Student: Which surface of the target, the hydrogenase maturation factor HypA from Ignicoccus hospitalis, does this 64-residue minibinder cover?

Target: MHEASYALTIVDTVMEALKKEGLENVKVTKVIIKIGELSLVDPVALRNAFEAYSLGSPLEGAELEIEVVPSKFVCKRCGHEWTFKDVYPELKANIPVIHLYPHLVKDLLKCPKCNSSEVEIVQGTEFVIEGFEYQESNE

Starting binder: MKKFFSINFYFKNEFIIFFLLLYILLEAKNDDDDDDDDDEIKKLEKESDEYMRGQMKEQLKKFQ

Predicted structure:
């Protein structure tokens, strides 16, 4: 599971920014990230790892706001484009569910129009740390 | 009053296709109760994680 690696990177990145900007005496209240749907990350596990790694730091108790970047695929043979929702429209809840059904990813790597396996992933593998909200301690 | 600091650290996992293909191959072999297959999956997941973390550390150095 990759959640620990993502969480460590988040904490390290925020801590480095705090040090570089001279904000070492602040309280971080929220961290905002984007993560690709194809990372197969469980958001609950990621938040738990983030909470654990932020103990004893300015990030302790901060909310981790996670935005999931939806997947997008292109068939190299016929040029057709599709997403997870195009293939599985029944799973339309605005929550990231693909980590519960990793076996469905193989069906996404086949063009639904021409059945070619020549597929390019153009979106959904990103990991972005957008930034953080903070309060100065003596305000 | 809350303040916001923008970072925009960006990382793209280039190994996602490789890991997905390996997952598919191991699922195709899952017609037996062979414990060796479970060990292979765990080993591949560990190697993928170690590679990904190394790549993210390299990207973080550029952020400095």
């Amino acid at each position: 599971m990759h959640e620990a690696s993502y969480a460590l990177t988040i904490v390290d990145t925020v801590m480095e920014a705090l040090k570089k900007e001279g904000l070492e005496n602040v309280k971080v209240t929220k961290v905002i990230i984007k993560i690709g749907e194809l990372s197969l990350v469980d958001p609950v596990a990621l938040r738990n790892a983030f909470e654990a790694y932020s103990l004893g730091s300015p990030l302790e108790g901060a909310e981790l706001e996670i935005e999931v970047v939806p997947s997008k695929f292109v068939c190299k043979r016929c040029g057709h484009e599709w997403t997870f929702k195009d293939v599985y429209p029944e799973l339309k809840a605005n929550i990231p569910v693909i980590h519960l059904y990793p076996h469905l990813v193989k069906d996404l790597l086949k063009c639904p129009k021409c059945n070619s396996s020549e597929v390019e992933i153009v979106q959904g593998t990103e990991f972005v740390i957008e930034g953080f909200e903070y309060q100065e301690s003596n305000e | 009053m809350k303040k916001f600091f923008s970072i925009n650290f960006y990382f793209k996992n280039e190994f996602i296709i490789f890991f997905l293909l390996l997952y598919i191959l191991l699922e195709a072999k899952n017609d037996d109760d062979d414990d060796d297959d479970d060990d292979e999956i765990k080993k591949l997941e560990k190697e993928s994680d170690e590679y990904m973390r190394g790549q993210m550390k390299e990207q973080l150095k550029k952020f400095q």

Tutor: The binder's strands pair with the target's last strand, around F127 to Y134, and lay side chains against the target's first helix. The binder's second helix also follows that helix, while its first reaches toward target L38 and V105. All structures and binding changes here are computed predictions, unconfirmed by measurement.

Student: What does M52L do in the binder's second helix?

Tutor: It gives a better predicted binder and is carried forward. Leucine touches target H2 and Y6 just as methionine does, so its less flexible side chain may simply fit better. The binder's first helix also gains contacts with target M1, L40 and H103.

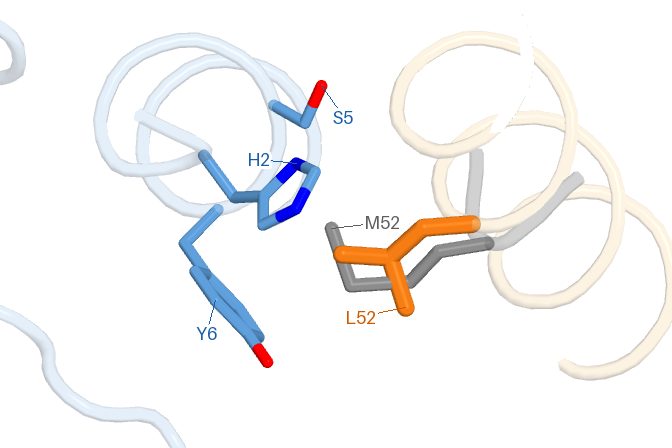
M52L beside target H2, S5 and Y6, with the old side chain gray, the new one orange and target residues blue. Only one of the repeated predictions is pictured each time, with dashes for its possible hydrogen bonds; the text goes by what most predictions agree on, which may be fewer bonds.

Student: What about K2I, in the opening loop?

Tutor: Predicted binding is about the same, so the edit is not kept. Isoleucine retains target Q135 and adds E133, but binder F4 loses E133, which may make it an even trade.

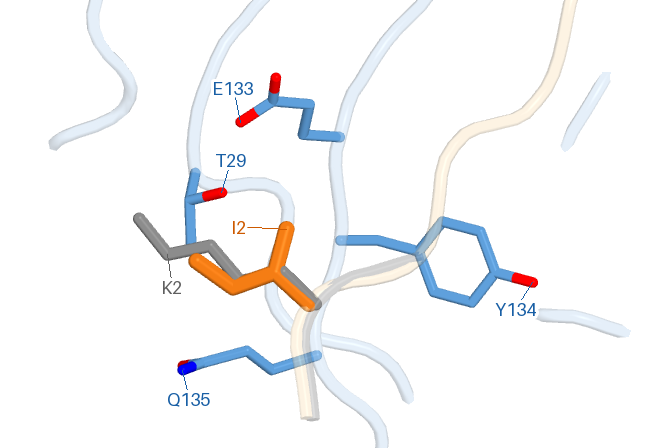
K2I with target T29, E133, Y134 and Q135.

Student: And F9L, in the second strand?

Tutor: That is a poorer predicted binder than the best design so far. Phenylalanine sits between the target's helix and strand, against T9, T13, F127 and I129. Leucine keeps the backbone hydrogen bond to I129 but loses that packing, probably because it is too small to span the groove.

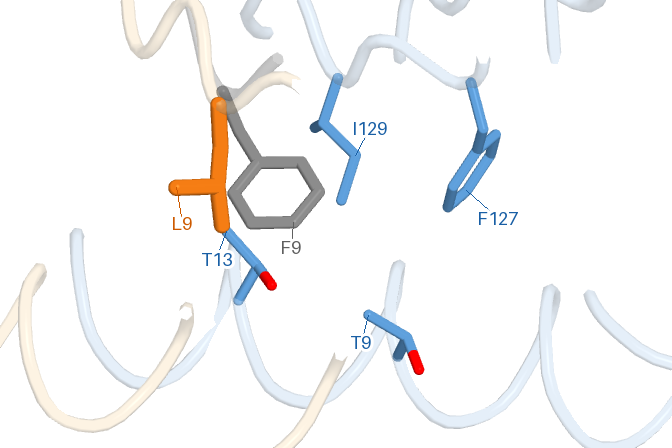
F9L among target T9, T13, F127 and I129.

Student: How do M1I, I7K and F11L fare together?

Tutor: The design is a far poorer predicted binder, with no reliable placement on the target. Beforehand, binder M1 hardly engages, F11 rests on target F127, and I7 nestles among target T13, V14, A17, G131 and F132. Burying lysine's charge there is a plausible cause, though the edits are not separated.

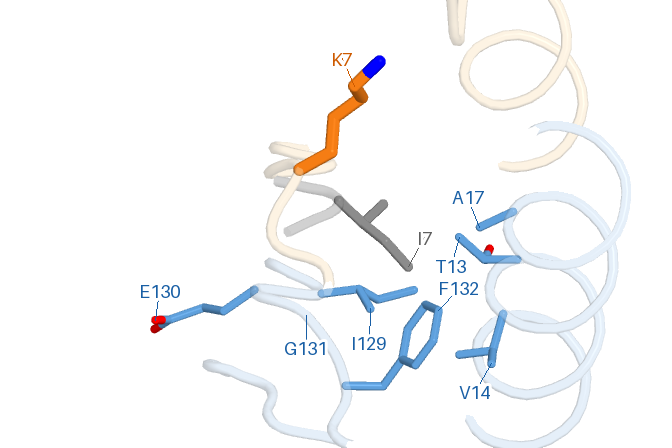
I7K with target T13, V14, A17 and I129 through F132.

Student: What happens with I7V?

Tutor: It makes a comparable predicted binder and is set aside. Valine keeps the backbone bond to target E130 and contacts with G131 and F132, gaining I129 while losing T13, V14 and A17. A smaller nonpolar residue seems tolerable in this loop.

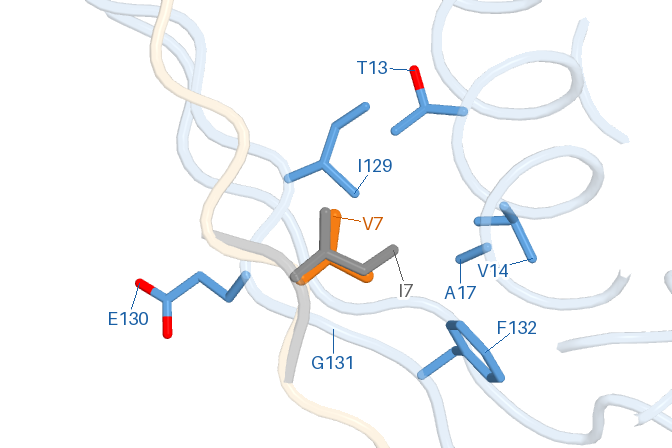
I7V near target T13, V14, A17, I129 and F132.

Student: What about N8K in the second strand, with I16M and I24S in the first helix?

Tutor: Predicted binding hardly moves. K8 preserves the bonds to target I129 and E130, which need only its backbone. Binder residue 16 swaps target L38 and T125 for H2 and S39, and serine at 24 gives up isoleucine's hold on target P102 and H103. None is kept.

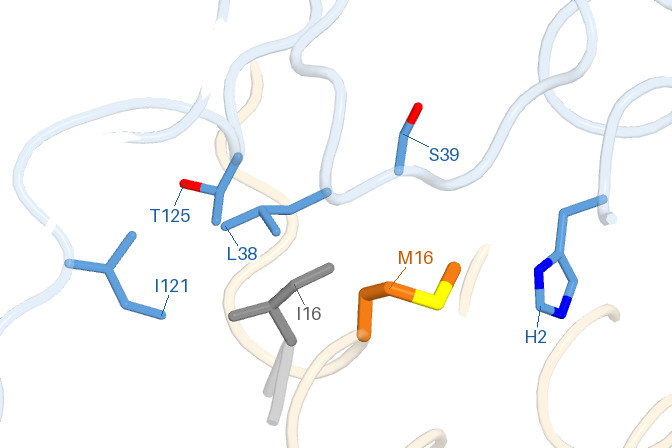
I16M with target H2, L38, S39 and T125.

Student: And K3E, K12D and L60K?

Tutor: They yield a poorer predicted binder. K3E replaces a salt bridge to target E136 with a like charge, although the backbone still pairs with Y134. L60K exchanges packing against target D12 and T13 for a salt bridge to E16, and the new aspartate hydrogen-bonds to target T125. These polar gains apparently fail to cover the losses.

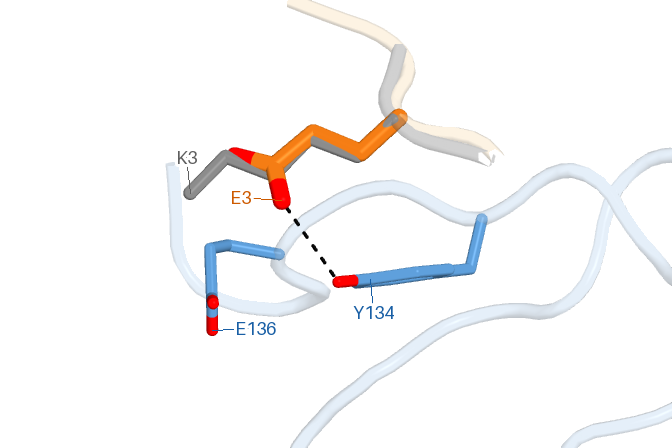
K3E beside target Y134 and E136.

Student: What does F9E do?

Tutor: The result is a far poorer predicted binder whose bound arrangement is uncertain. The ring between target T9, T13, F127 and I129 is gone, and glutamate would presumably have to shed water to enter a groove with no compensating charge.

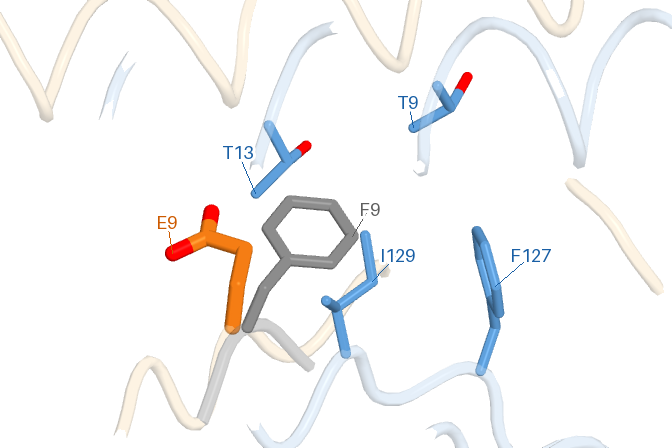
F9E with target T9, T13, F127 and I129.

Student: How about S6R, in the first strand?

Tutor: It is neither a better nor a poorer predicted binder. Serine and arginine both only graze target E130 and G131, so this side chain seems to matter little.

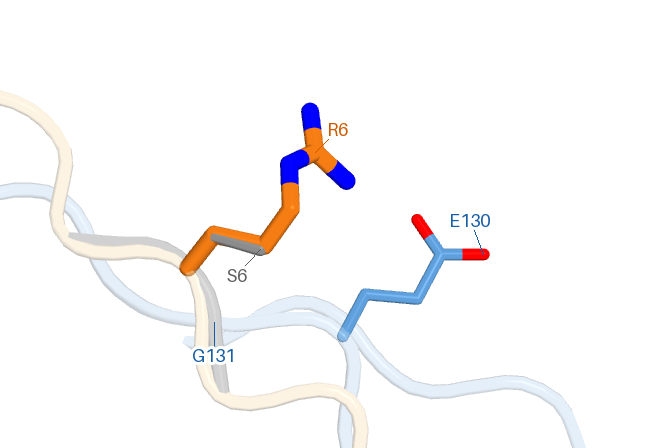
S6R near target E130 and G131.

Student: What comes of combining F9L, S48A and L60R?

Tutor: A far poorer predicted binder, without a dependable pose. F9L is already costly alone, and the larger drop suggests the others add to it. Binder L60 lies against target D12 and T13, whereas S48 only brushes H2, so arginine is the likelier suspect.

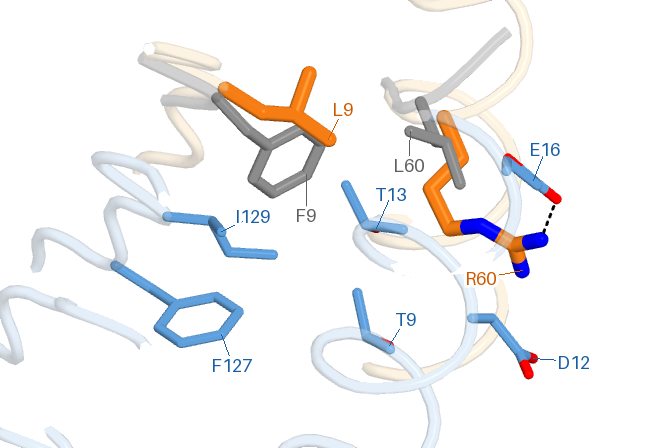
F9L and L60R with target T9, D12, T13, E16, F127 and I129.

Student: And I17V, D49K and L52M?

Tutor: This design is a much poorer predicted binder. Binder D49 hydrogen-bonds to target H2 and S5; lysine still touches H2 but makes neither bond. L52M undoes the earlier gain, while valine at 17 keeps target L109 and I121. The two second-helix edits probably share the cost.

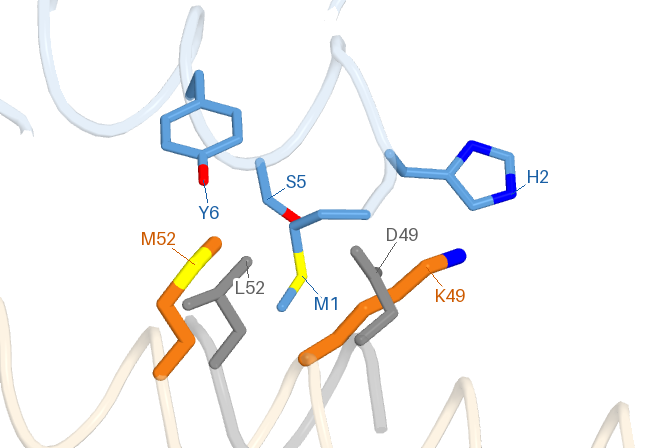
L52M and D49K beside target M1, H2, S5 and Y6.

Student: What about F11L, F19Y and M56L?

Tutor: In predicted binding, they come out level with the best design so far, which stays. Leucine at 56 reproduces methionine's contacts with target S5, Y6, T9 and F127. Leucine at 11 keeps its backbone bond to F127 but loses the ring's packing. New contacts, including binder Y19 against target L40, may offset that.

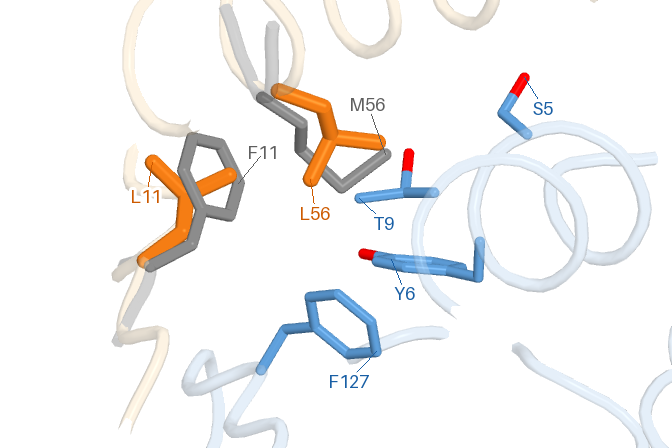
M56L and F11L with target S5, Y6, T9 and F127.

Student: How do F4V, Y10L and R53F turn out?

Tutor: Together they make a poorer predicted binder. Valine loses most of phenylalanine's contact with target G131 to E133, and leucine keeps target E126 but not V128. R53F stays against target L8 while giving up a salt bridge to D12. Any of these losses could contribute.

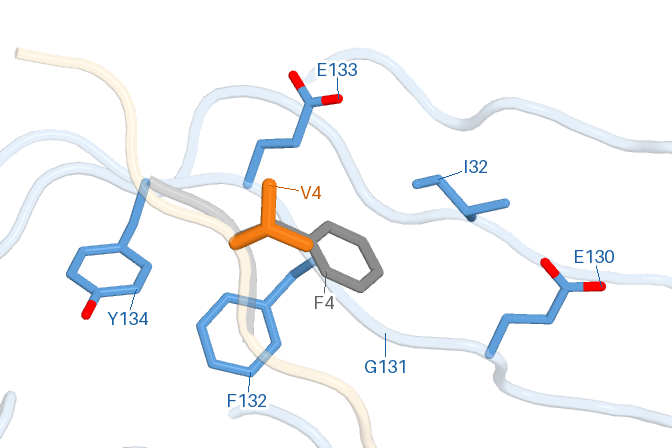
F4V near target I32 and E130 through Y134.

Student: And S6N, F9E and E45V?

Tutor: The design is a far poorer predicted binder and cannot be placed with confidence. Binder S6 and E45 are only at the fringe of the interface beforehand. F9E causes a similar drop alone, so it could account for this one.

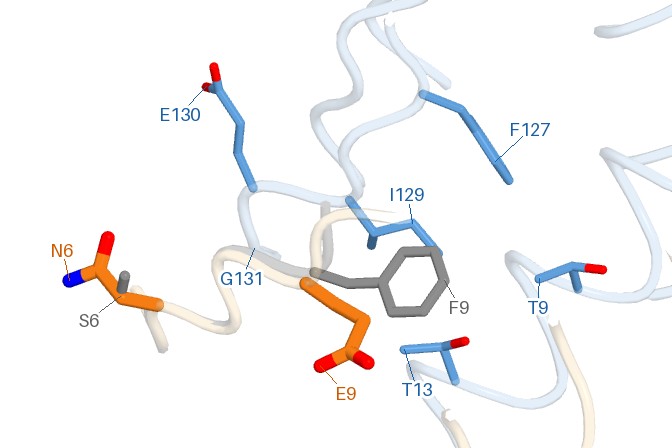
F9E and S6N with target T9, T13, F127 and I129 through G131.

Student: What does E47A do in the second helix?

Tutor: It leaves an equivalent predicted binder and is not adopted. Neither residue has a lasting target contact, and the contacts gained elsewhere bring no evident benefit.

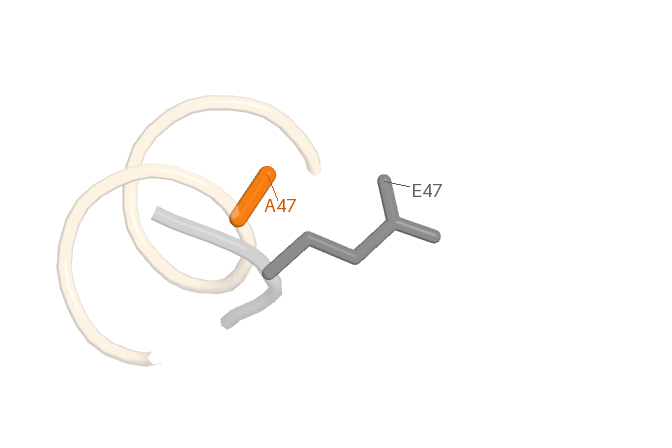
E47A, with no target residue close enough to be drawn.

Student: What about F9M?

Tutor: Methionine makes it a poorer predicted binder. It keeps target T13 and the backbone bond to I129, but no longer fits against T9, F127 or I129. As with leucine, being nonpolar seems insufficient without the ring's breadth.

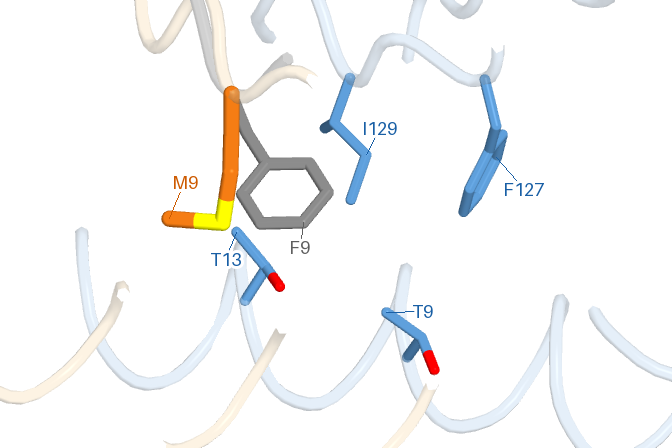
F9M among target T9, T13, F127 and I129.

Student: How do E27M, S48T and M56E fare?

Tutor: They produce a far poorer predicted binder, with no trustworthy pose to inspect. Beforehand, binder E27 touches target P102, S48 skims H2, and M56 is tucked among target S5, Y6, T9 and F127. A charge in that pocket is my leading explanation, but no design isolates it.

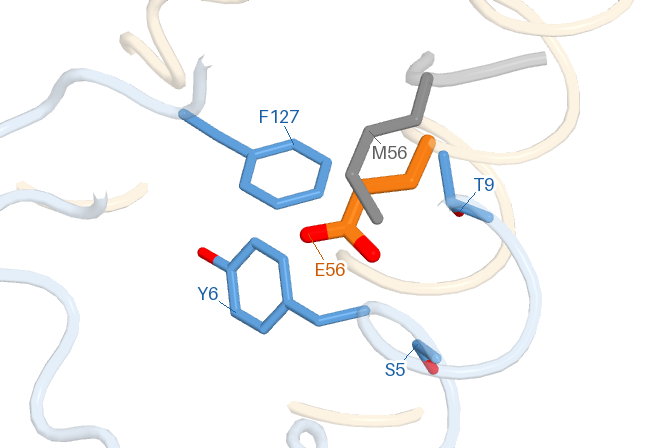
M56E with target S5, Y6, T9 and F127.

Student: And F11V, in the second strand?

Tutor: It is a poorer predicted binder. The backbone bond to target F127 survives, but the ring's contact goes, as does binder D49's bond to target S5. Leucine also loses the ring's contact without a net cost, perhaps because it is larger than valine or its companion edits compensate.

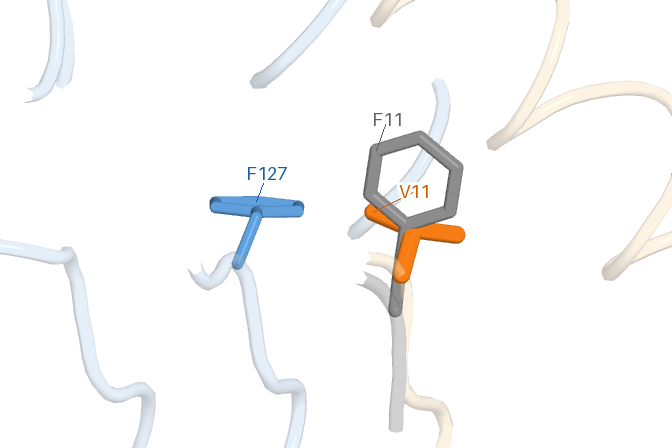
F11V beside target F127.

Student: What about K2I, L20V and A28L?

Tutor: This is a far better predicted binder and becomes the best design so far. In the binder's first helix, valine at 20 keeps target L40 and trades V105 for L38 and F84. Leucine at 28 reaches target K92 and I95, where alanine has no stable contact. Binder L21 gains I95 too, and I24 leaves target P102 and H103, suggesting that the helix resettles on a largely nonpolar patch. K2I again adds target E133 but is neutral alone, so the helix edits probably matter most, in unknown shares.

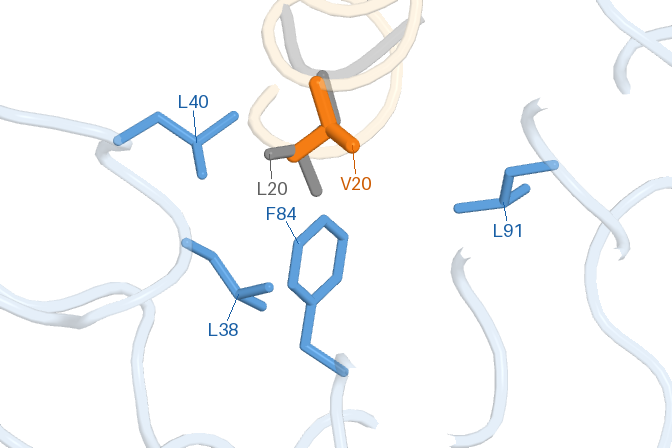
L20V with target L38, L40, F84 and L91, the old binder laid onto the new pose.

Student: Which design is best overall?

Tutor: The one carrying K2I, L20V, A28L and M52L, a far better predicted binder than the start, with a confidently modelled interface: MIKFFSINFYFKNEFIIFFVLLYILLELKNDDDDDDDDDEIKKLEKESDEYLRGQMKEQLKKFQ

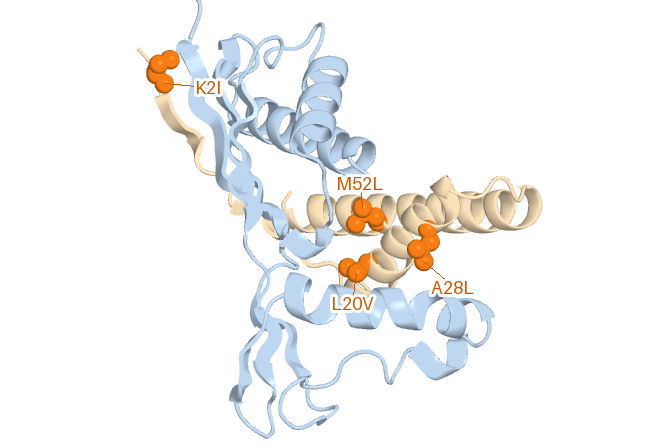
The whole final complex, target pale blue and binder pale orange, with side chains that differ from the start as orange spheres.

Student: So what does this target want from a binder?

Tutor: The predictions favor backbone pairing along target F127 to Y134, anchored by phenylalanine at binder position 9, where leucine, methionine and glutamate all do worse. They also favor a nonpolar residue at 7 and phenylalanine over valine at 11.

On the binder's second helix, they favor leucine at 52 and, judging from combined edits, methionine or leucine at 56, leucine at 60, and D49 bonding to target H2 and S5. The salt bridges from binder K3 to target E136 and binder R53 to target D12 look worth keeping. On the first helix, V20 and L28 together are favored, with binder L21 and I24 joining them on the target surface around L40, F84, L91 and I95.

They argue against shrinking the aromatic anchor or putting a charge at 9, and probably against charges at 7 and 56 or charge reversals at 3 and 49.